The target is a DUF736 domain-containing protein from Hyphomicrobiales.

Target sequence: MASTLATLSRTENGFRGTLSTLTIKAPIAVLENRTKKDGSDEPDFRVIATKNGFEVGAAWTRTTKTSGKEYISVSLTAPEFGKIFANIAQAPGGKEDEYVMIWNPGEN

Starting nanobody, numbered sequentially along the chain: EVQLVESGGGVVQPGGSLRLSCAASGFDVRFIGLYWYRQAAGIERELIASISSFGKTRYVDSVKGRFTISRDNSENTMYLQMNSLRAEDTGLYYCARHRDEYAYSPDDDDGAYLYWGQGTLVTVSS

The two are predicted to dock like this:
Amino acid sequence: MASTLATLSRTENGFRGTLSTLTIKAPIAVLENRTKKDGSDEPDFRVIATKNGFEVGAAWTRTTKTSGKEYISVSLTAPEFGKIFANIAQAPGGKEDEYVMIWNPGEN
Amino acid sequence: EVQLVESGGGVVQPGGSLRLSCAASGFDVRFIGLYWYRQAAGIERELIASISSFGKTRYVDSVKGRFTISRDNSENTMYLQMNSLRAEDTGLYYCARHRDEYAYSPDDDDGAYLYWGQGTLVTVSS
Repeated sequence: MASTLATLSRTENGFRGTLSTLTIKAPIAVLENRTKKDGSDEPDFRVIATKNGFEVGAAWTRTTKTSGKEYISVSLTAPEFGKIFANIAQAPGGKEDEYVMIWNPGEN
Repeated sequence: EVQLVESGGGVVQPGGSLRLSCAASGFDVRFIGLYWYRQAAGIERELIASISSFGKTRYVDSVKGRFTISRDNSENTMYLQMNSLRAEDTGLYYCARHRDEYAYSPDDDDGAYLYWGQGTLVTVSS
């Protein structure tokens, strides 16, 4: 079972929730980057700590090789923990507007 | 219970238009990616169009510029507008969704199950 770094609710422009690790509990927003151009290296989303505006990360929409199923790849960077990678996926338990940010321990 | 019901198929002349509907129940179309597939006789179903939960659309080359996928969140319904229809567009059209909207990683692609509708028949003939 992969570790959950955040619980998220879907918003009009992305997601909102709480980043929770062993030592961190911080409200965050995952905000769609509406100015991104096709072919750009810019992220599709920015991850912002909402209390102070600190940009803690970025995210990209990707597709799986075989079926083209979409996933959201996340990179988080902060002095407190360095750099970690995660994915956003729909939360187990069937609620449509609930999502989780999952650390994938095999991914670099 | 997840259900998908297609409608709007019929017989149309080449160059004509049809609009297919996919009525969803048991889930909210706002929060999941949706797909249109088609199946011609003797051929496996092929993905032709998709729309993500954030509205990003994708099309295979054979339908680009002619077909438009959309959704109406208030009606919990996805649509496929098909213009400039050709004989090779004849087939059974299905809407679908994955069990989960997003893969946890690219390695989660294997064995994914789709929920399917029953299909709606489109016939393009003179």

Every structure and every effect on binding described here is a computed estimate, presumably reasonable but not measured.

## Step 1: position 104

Problem: Is complex formation favoured or disfavoured by arginine in place of Tyr104, in the binder's CDR3 loop?

Solution: Strongly favoured, in the prediction. Tyrosine rests against target Ala89 and Ile102 and makes a backbone hydrogen bond to Asn87, whereas arginine only grazes all three. Elsewhere, binder Phe54 gains contact with target Glu32, while binder Asp109 loses its hold on target Thr64 and a bond to the Thr66 backbone. These contacts do not explain so large a gain. The variant becomes the current lead.

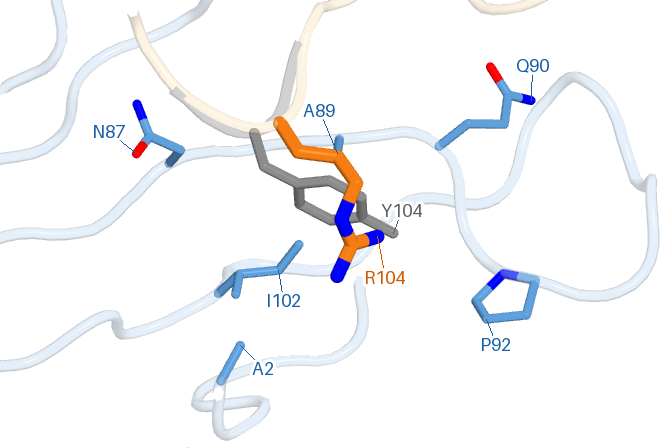
Arginine in place of Tyr104 near target Asn87, Ala89 and Ile102, with the old side chain gray, the new one orange and target residues blue. Dashes in these pictures mark polar contacts in a single prediction; only those that persist from model to model count as bonds in the text.

## Step 2: position 101

Problem: What is the effect on binding of asparagine in place of Glu101, in CDR3?

Solution: Neutral: predicted binding is essentially unaltered. Both side chains hydrogen-bond to target Tyr99, which suggests that the charge is dispensable. Asparagine adds packing against Tyr99 and a backbone hydrogen bond to target Gln90, without evident benefit. The current lead stays.

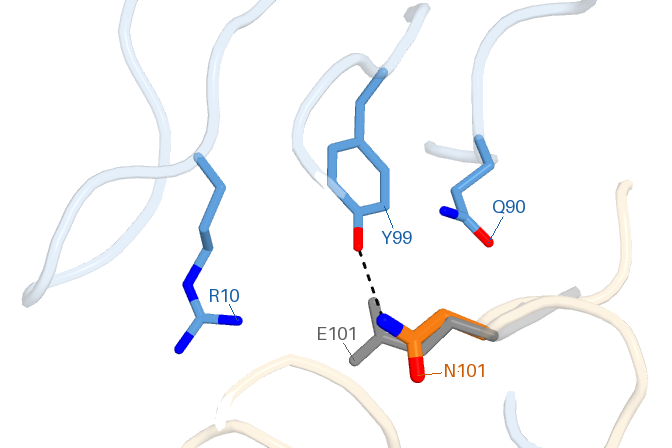
Asparagine in place of Glu101, with target Gln90 and Tyr99.

## Step 3: positions 52 and 101

Problem: How does predicted affinity change with leucine in place of Ser52, in CDR2, plus asparagine in place of Glu101?

Solution: Predicted affinity rises. Serine hardly reaches target Glu70, while leucine lies against both Glu70 and Thr63. Neighbouring binder Ser53 gains hydrogen bonds to Glu70 and loses one to target Arg10. A salt bridge forms between binder Arg97 and target Glu96, as another between binder Arg58 and Glu70 disappears.

Asn101 again bonds to target Gln90 and Tyr99. Since it is neutral alone, leucine's fuller packing is the likelier source of the gain. Both swaps enter the current lead.

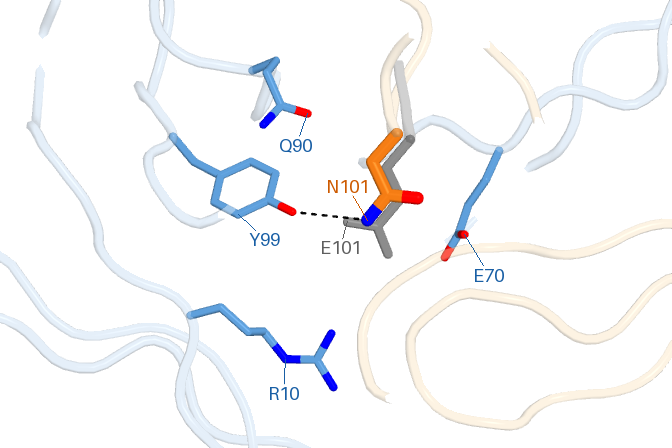
Asparagine in place of Glu101, with target Glu70, Gln90 and Tyr99.

## Step 4: position 98

Problem: How does a variant with tyrosine in place of His98, in CDR3, stack up against the current lead?

Solution: Ahead of it on predicted binding. Both rings lie against target Lys69, and binder Tyr35 now joins in. Lysine carries its charge on a long hydrocarbon stem, which the larger aromatic ring may cover better. Tyr98 is carried forward.

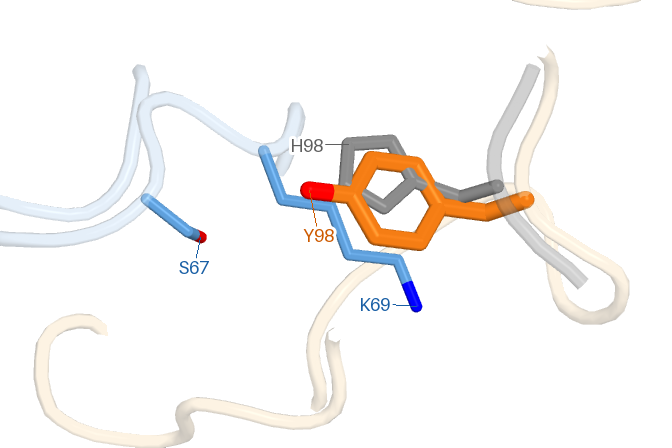
Tyrosine in place of His98, with target Ser67 and Lys69.

## Step 5: positions 98 and 104

Problem: Do threonine in place of Tyr98 and histidine in place of Arg104 together favour or disfavour complex formation?

Solution: They are predicted to disfavour it strongly. Threonine still touches target Lys69, but binder Tyr35 loses both that contact and its bond to the backbone of target Glu70. Histidine settles against target Ala89, which arginine only skims, and binder Asp100 gains a salt bridge to Lys69. Losing the ring at 98 may outweigh these gains, though this step cannot separate the swaps. Neither is kept.

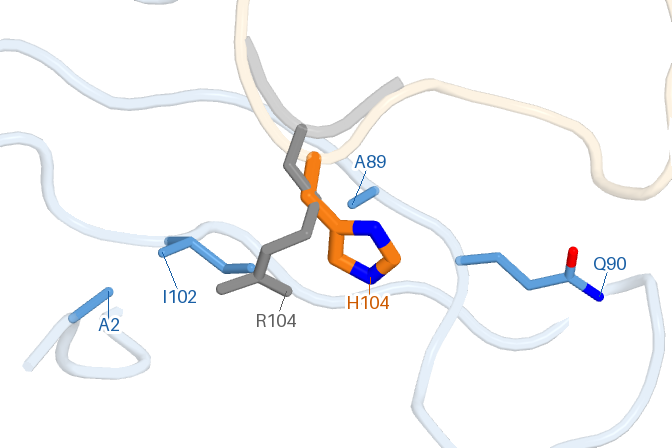
Histidine in place of Arg104, with target Ala89 and Ile102.

## Step 6: positions 101 and 106

Problem: How would you characterise the effect of glutamate in place of Asn101 and glycine in place of Pro106, both in CDR3?

Solution: Neutral: modelled binding hardly changes. Glutamate keeps the hydrogen bond to target Tyr99, but gives up the one to Gln90 and sits near the like-charged target Glu70. Glycine loses most of proline's contact with target Tyr71. Both positions appear fairly tolerant, and the current lead stands.

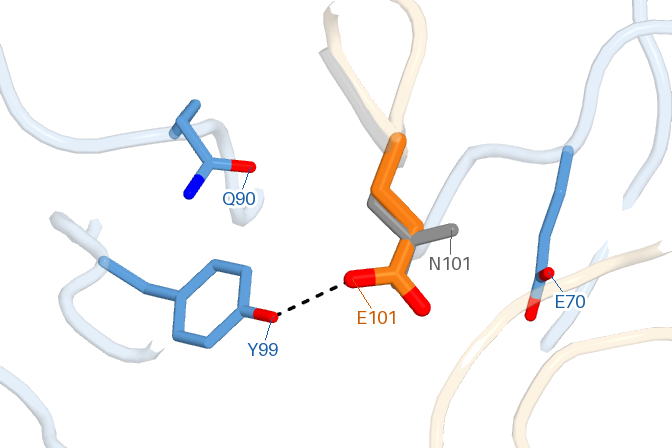
Glutamate in place of Asn101, with target Glu70, Gln90 and Tyr99.

## Step 7: position 53

Problem: What happens to predicted affinity with glycine in place of Ser53, in CDR2?

Solution: Predicted affinity falls. Serine bonds through its backbone to target Arg10 and Glu70, and through its hydroxyl to Glu70. Glycine retains only the backbone bond to Glu70. The missing bonds, perhaps with a looser loop, plausibly account for the drop. Ser53 stays.

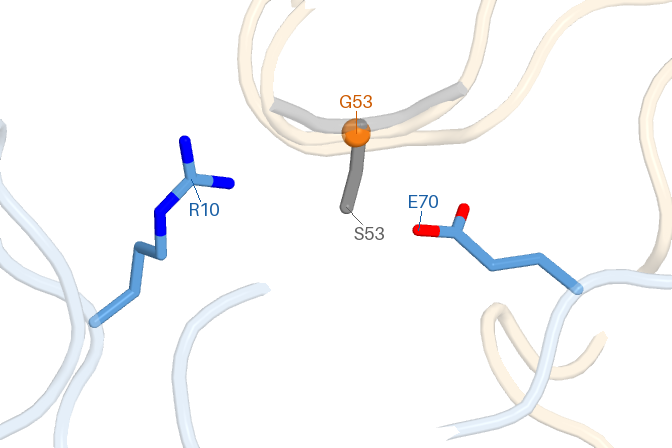
Glycine in place of Ser53, with target Arg10 and Glu70.

## Step 8: position 98

Problem: Where does serine in place of Tyr98 leave the design relative to the current lead?

Solution: Far behind on predicted binding. Serine still meets target Lys69, so the presence of that contact alone does not explain the result. Its extent probably matters, since a small polar side chain cannot cover a lysine as a broad ring can. Tyr98 is retained.

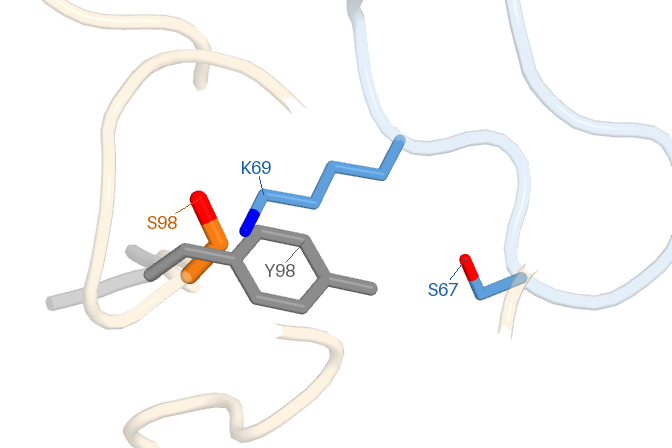
Serine in place of Tyr98, with target Ser67 and Lys69.

## Step 9: position 54

Problem: Is complex formation favoured or disfavoured by glutamate in place of Phe54, in CDR2?

Solution: Heavily disfavoured, by the computation. Phenylalanine nestles among target Arg10, Gly14, Phe15, Glu32 and Phe45. The variant cannot be placed reliably on the target, so its contacts are unknown. A carboxylate would presumably be ill suited to a site containing two aromatic rings and another acid. The swap is dropped.

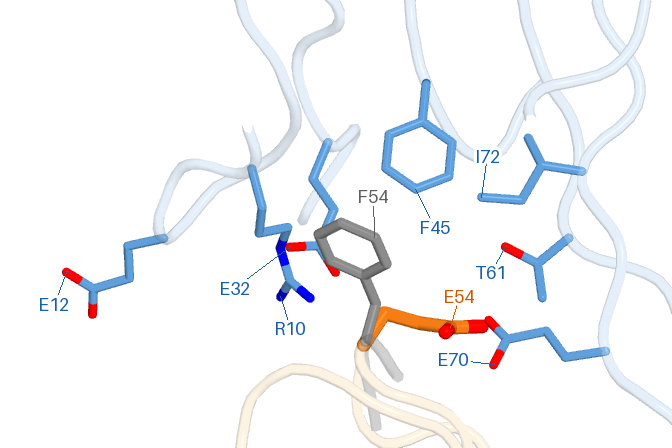
Glutamate in place of Phe54, overlaid on the current lead's pose, with target Arg10, Glu32 and Phe45.

## Step 10: positions 52 and 102

Problem: What effect do aspartate in place of Leu52 and tryptophan in place of CDR3's Tyr102 have on binding?

Solution: Unfavourable: predicted binding suffers greatly. Aspartate loses leucine's contact with target Thr63 and brings a negative charge up to target Glu70. Tryptophan hydrogen-bonds to Glu70 and still touches target Ile72, Ile88 and Tyr99, but lacks tyrosine's contacts with Phe15 and Tyr71. Charge repulsion and a poorly fitting ring could each contribute. Neither swap is adopted.

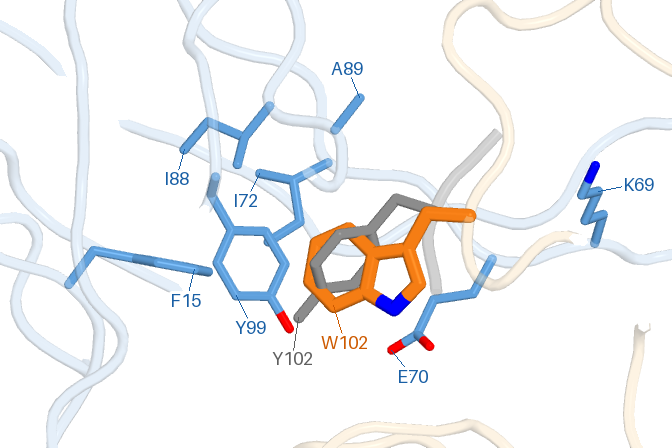
Tryptophan in place of Tyr102, with target Phe15, Glu70, Ile72, Ile88 and Tyr99.

## Step 11: positions 53 and 106

Problem: How does predicted affinity respond to glutamine in place of Ser53 with glycine in place of Pro106?

Solution: Predicted affinity falls. The glutamine side chain leans on target Arg10 and bonds to it, but serine's hydroxyl bond to target Glu70 and backbone bond to Arg10 are gone. Glycine trades packing against target Tyr71 for a backbone bond with Lys65. Because Gly106 is tolerated in step 6, glutamine is the likelier cause, though it is not tested alone. The current lead is unchanged.

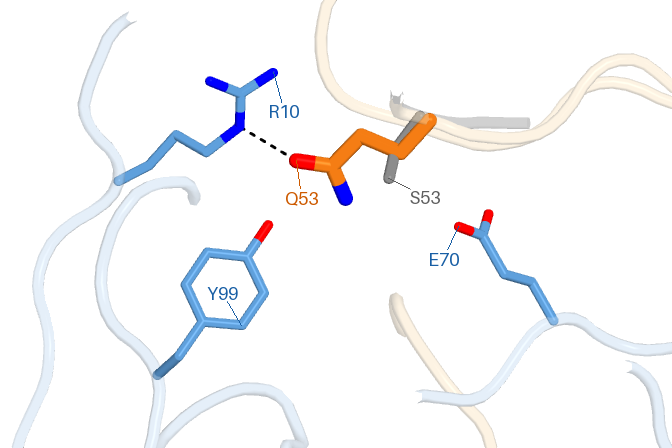
Glutamine in place of Ser53, with target Arg10 and Glu70.

## Step 12: positions 54 and 110

Problem: How does a variant with glycine in place of Phe54 and tyrosine in place of CDR3's Asp110 compare with the current lead?

Solution: It trails far behind in predicted binding. The swaps remove both the ring that sits against target Phe15 and Phe45 and the acid that forms a salt bridge with target Lys69. No trustworthy model of the complex emerges, so new contacts cannot be described. Either loss could matter, and both swaps are set aside.

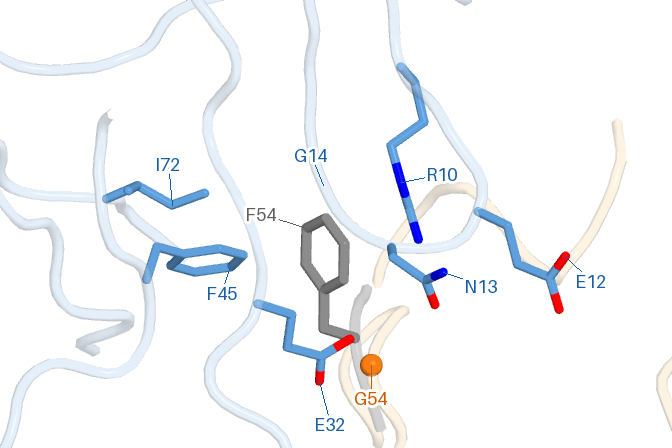
Glycine in place of Phe54, overlaid on the current lead's pose, with target Arg10, Gly14, Glu32 and Phe45.

## Step 13: positions 32 and 98

Problem: Is the complex favoured or disfavoured by leucine in place of Ile32, in CDR1, together with arginine in place of Tyr98?

Solution: It is predicted to be strongly disfavoured. Leucine largely loses isoleucine's contact with target Glu96. Arginine still lies along target Lys69 but puts two positive charges side by side, and binder Tyr35 and Asp100 lose contacts with that lysine. Repulsion is a reasonable inference, although leucine's share is unknown. Neither swap goes forward.

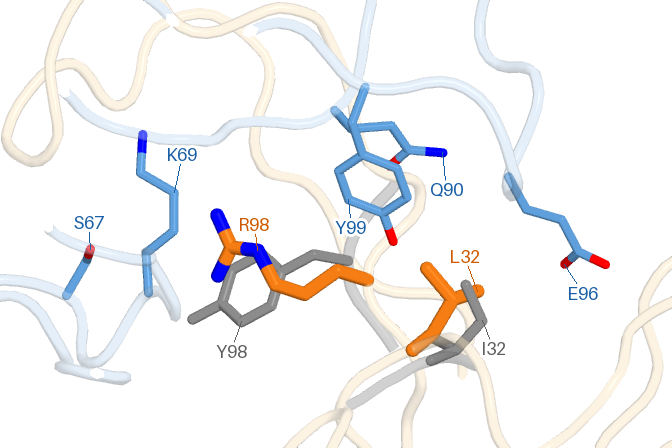
Arginine in place of Tyr98 and leucine in place of Ile32, with target Lys69 and Glu96.

## Step 14: position 102

Problem: How would you characterise the effect of leucine in place of Tyr102?

Solution: Neutral: expected binding is about the same. Leucine keeps the contacts with target Glu70, Ile72, Ile88 and Tyr99, loses Phe15 and Tyr71, and picks up Ala89. This largely nonpolar patch seems to accept a hydrophobic side chain of suitable shape, with or without a ring. The current lead keeps Tyr102.

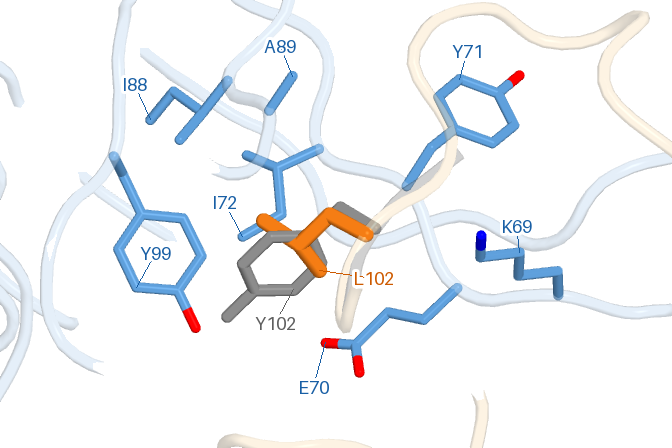
Leucine in place of Tyr102, with target Glu70, Ile72, Ile88, Ala89 and Tyr99.

## Step 15: position 103

Problem: What change in predicted affinity follows from tyrosine in place of Ala103, in CDR3?

Solution: Predicted affinity falls sharply. Alanine tucks against target Lys69 while its backbone hydrogen-bonds to that of target Glu70, in a strand. Tyrosine loses both interactions and makes only glancing contacts, and binder Tyr35 and Asp100 also lose contacts with Lys69. The ring is probably too bulky to let the two backbones meet. Ala103 stays.

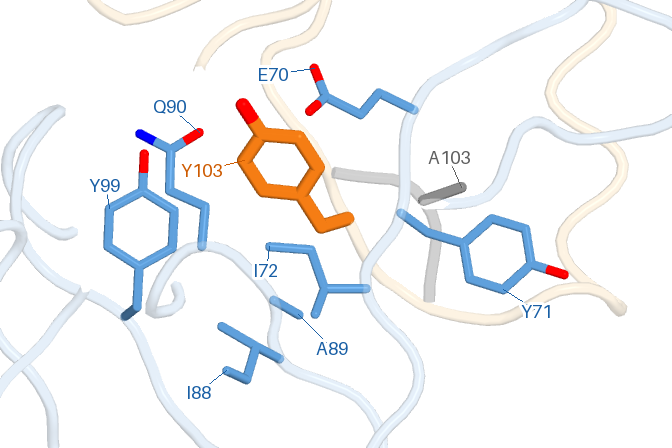
Tyrosine in place of Ala103, with target Glu70, Tyr71 and Ile88.

## Step 16: positions 101 and 103

Problem: With tyrosine in place of both Asn101 and Ala103, how does the design stack up against the current lead?

Solution: Far behind it on modelled binding. Tyr101 loses asparagine's hydrogen bonds to target Gln90 and Tyr99. Tyr103 this time rests against target Lys69 and Tyr71, yet the backbone bond to Glu70 is again absent. Step 15 shows that Tyr103 alone can produce a large drop, and the second tyrosine does not rescue it. Neither is kept.

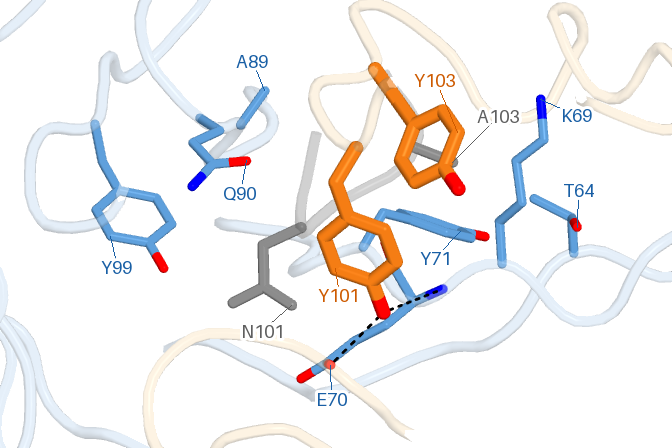
Tyrosine in place of Ala103 and Asn101, with target Lys69, Glu70, Tyr71 and Gln90.

## Step 17: positions 52 and 103

Problem: Do tyrosine in place of Leu52 and glutamine in place of Ala103 favour or disfavour complex formation?

Solution: They strongly disfavour it in the prediction. Tyrosine keeps leucine's partners, adds target Thr61 and bonds to the backbone of target Gly68. Glutamine preserves alanine's interactions and also reaches target Thr64. Elsewhere, binder Phe31 loses its backbone bond to target Arg10, and binder Asp100 its contact with target Gln90. The contacts do not readily explain so large a drop, though added bulk may shift the overall fit. The current lead stands.

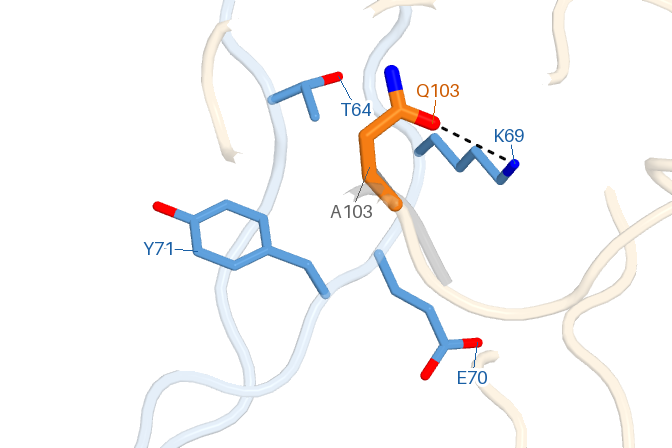
Glutamine in place of Ala103, with target Thr64, Lys69 and Glu70.

## Step 18: positions 103 and 106

Problem: What is the effect on binding of glutamine in place of Ala103 with tyrosine in place of Pro106?

Solution: Unfavourable: predicted binding suffers. Glutamine again keeps the backbone bond to target Glu70 and adds Thr64, while tyrosine touches target Tyr71 as proline does. The contacts offer no clear cause. Every variant with a larger residue at 103 does worse, which hints at limited room, but glutamine is never tested alone. Neither swap is adopted.

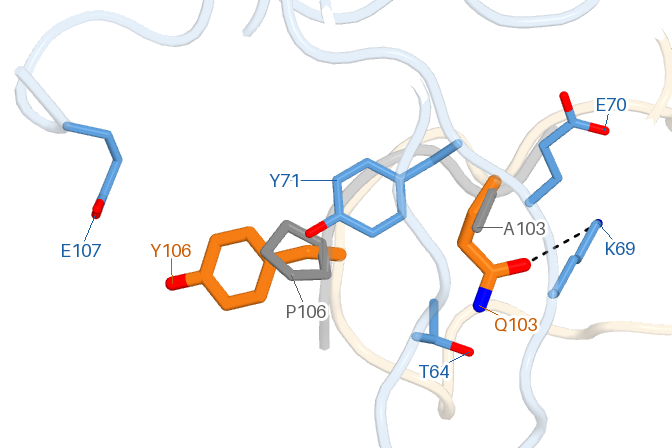
Glutamine in place of Ala103 and tyrosine in place of Pro106, with target Thr64, Glu70 and Tyr71.

## What the predictions favour

The best design overall is the one from step 4: EVQLVESGGGVVQPGGSLRLSCAASGFDVRFIGLYWYRQAAGIERELIASILSFGKTRYVDSVKGRFTISRDNSENTMYLQMNSLRAEDTGLYYCARYRDNYARSPDDDDGAYLYWGQGTLVTVSS

It differs from the start by Leu52, Tyr98, Asn101 and Arg104. Its predicted binding is far better, and its interface is modelled with confidence.

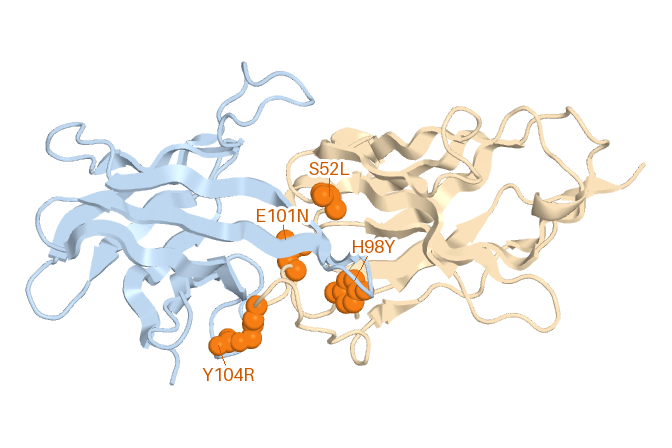
The whole final complex, with the target pale blue, the binder pale orange and the side chains that differ from the start as orange spheres.

Much of the interface gathers around the target strand carrying Lys69 and Glu70. There the predictions favour a binder with tyrosine at 98 against the lysine, a small alanine at 103 where the backbones pair, leucine at 52 for packing and serine at 53 to hydrogen-bond to the glutamate. They also favour phenylalanine at 54, beside target Phe15 and Phe45, and either tyrosine or leucine at 102, against target Ile72 and Ile88. Arginine is much preferred to tyrosine at 104, for reasons the contacts leave open, while 101 and 106 appear more forgiving.

The predictions argue against giving up the binder's rings at 54 and 98, removing the hydroxyl at 53 or adding bulk at 103. Less directly, the paired swaps suggest avoiding a positive charge at 98, beside target Lys69, and a negative one at 52, beside target Glu70.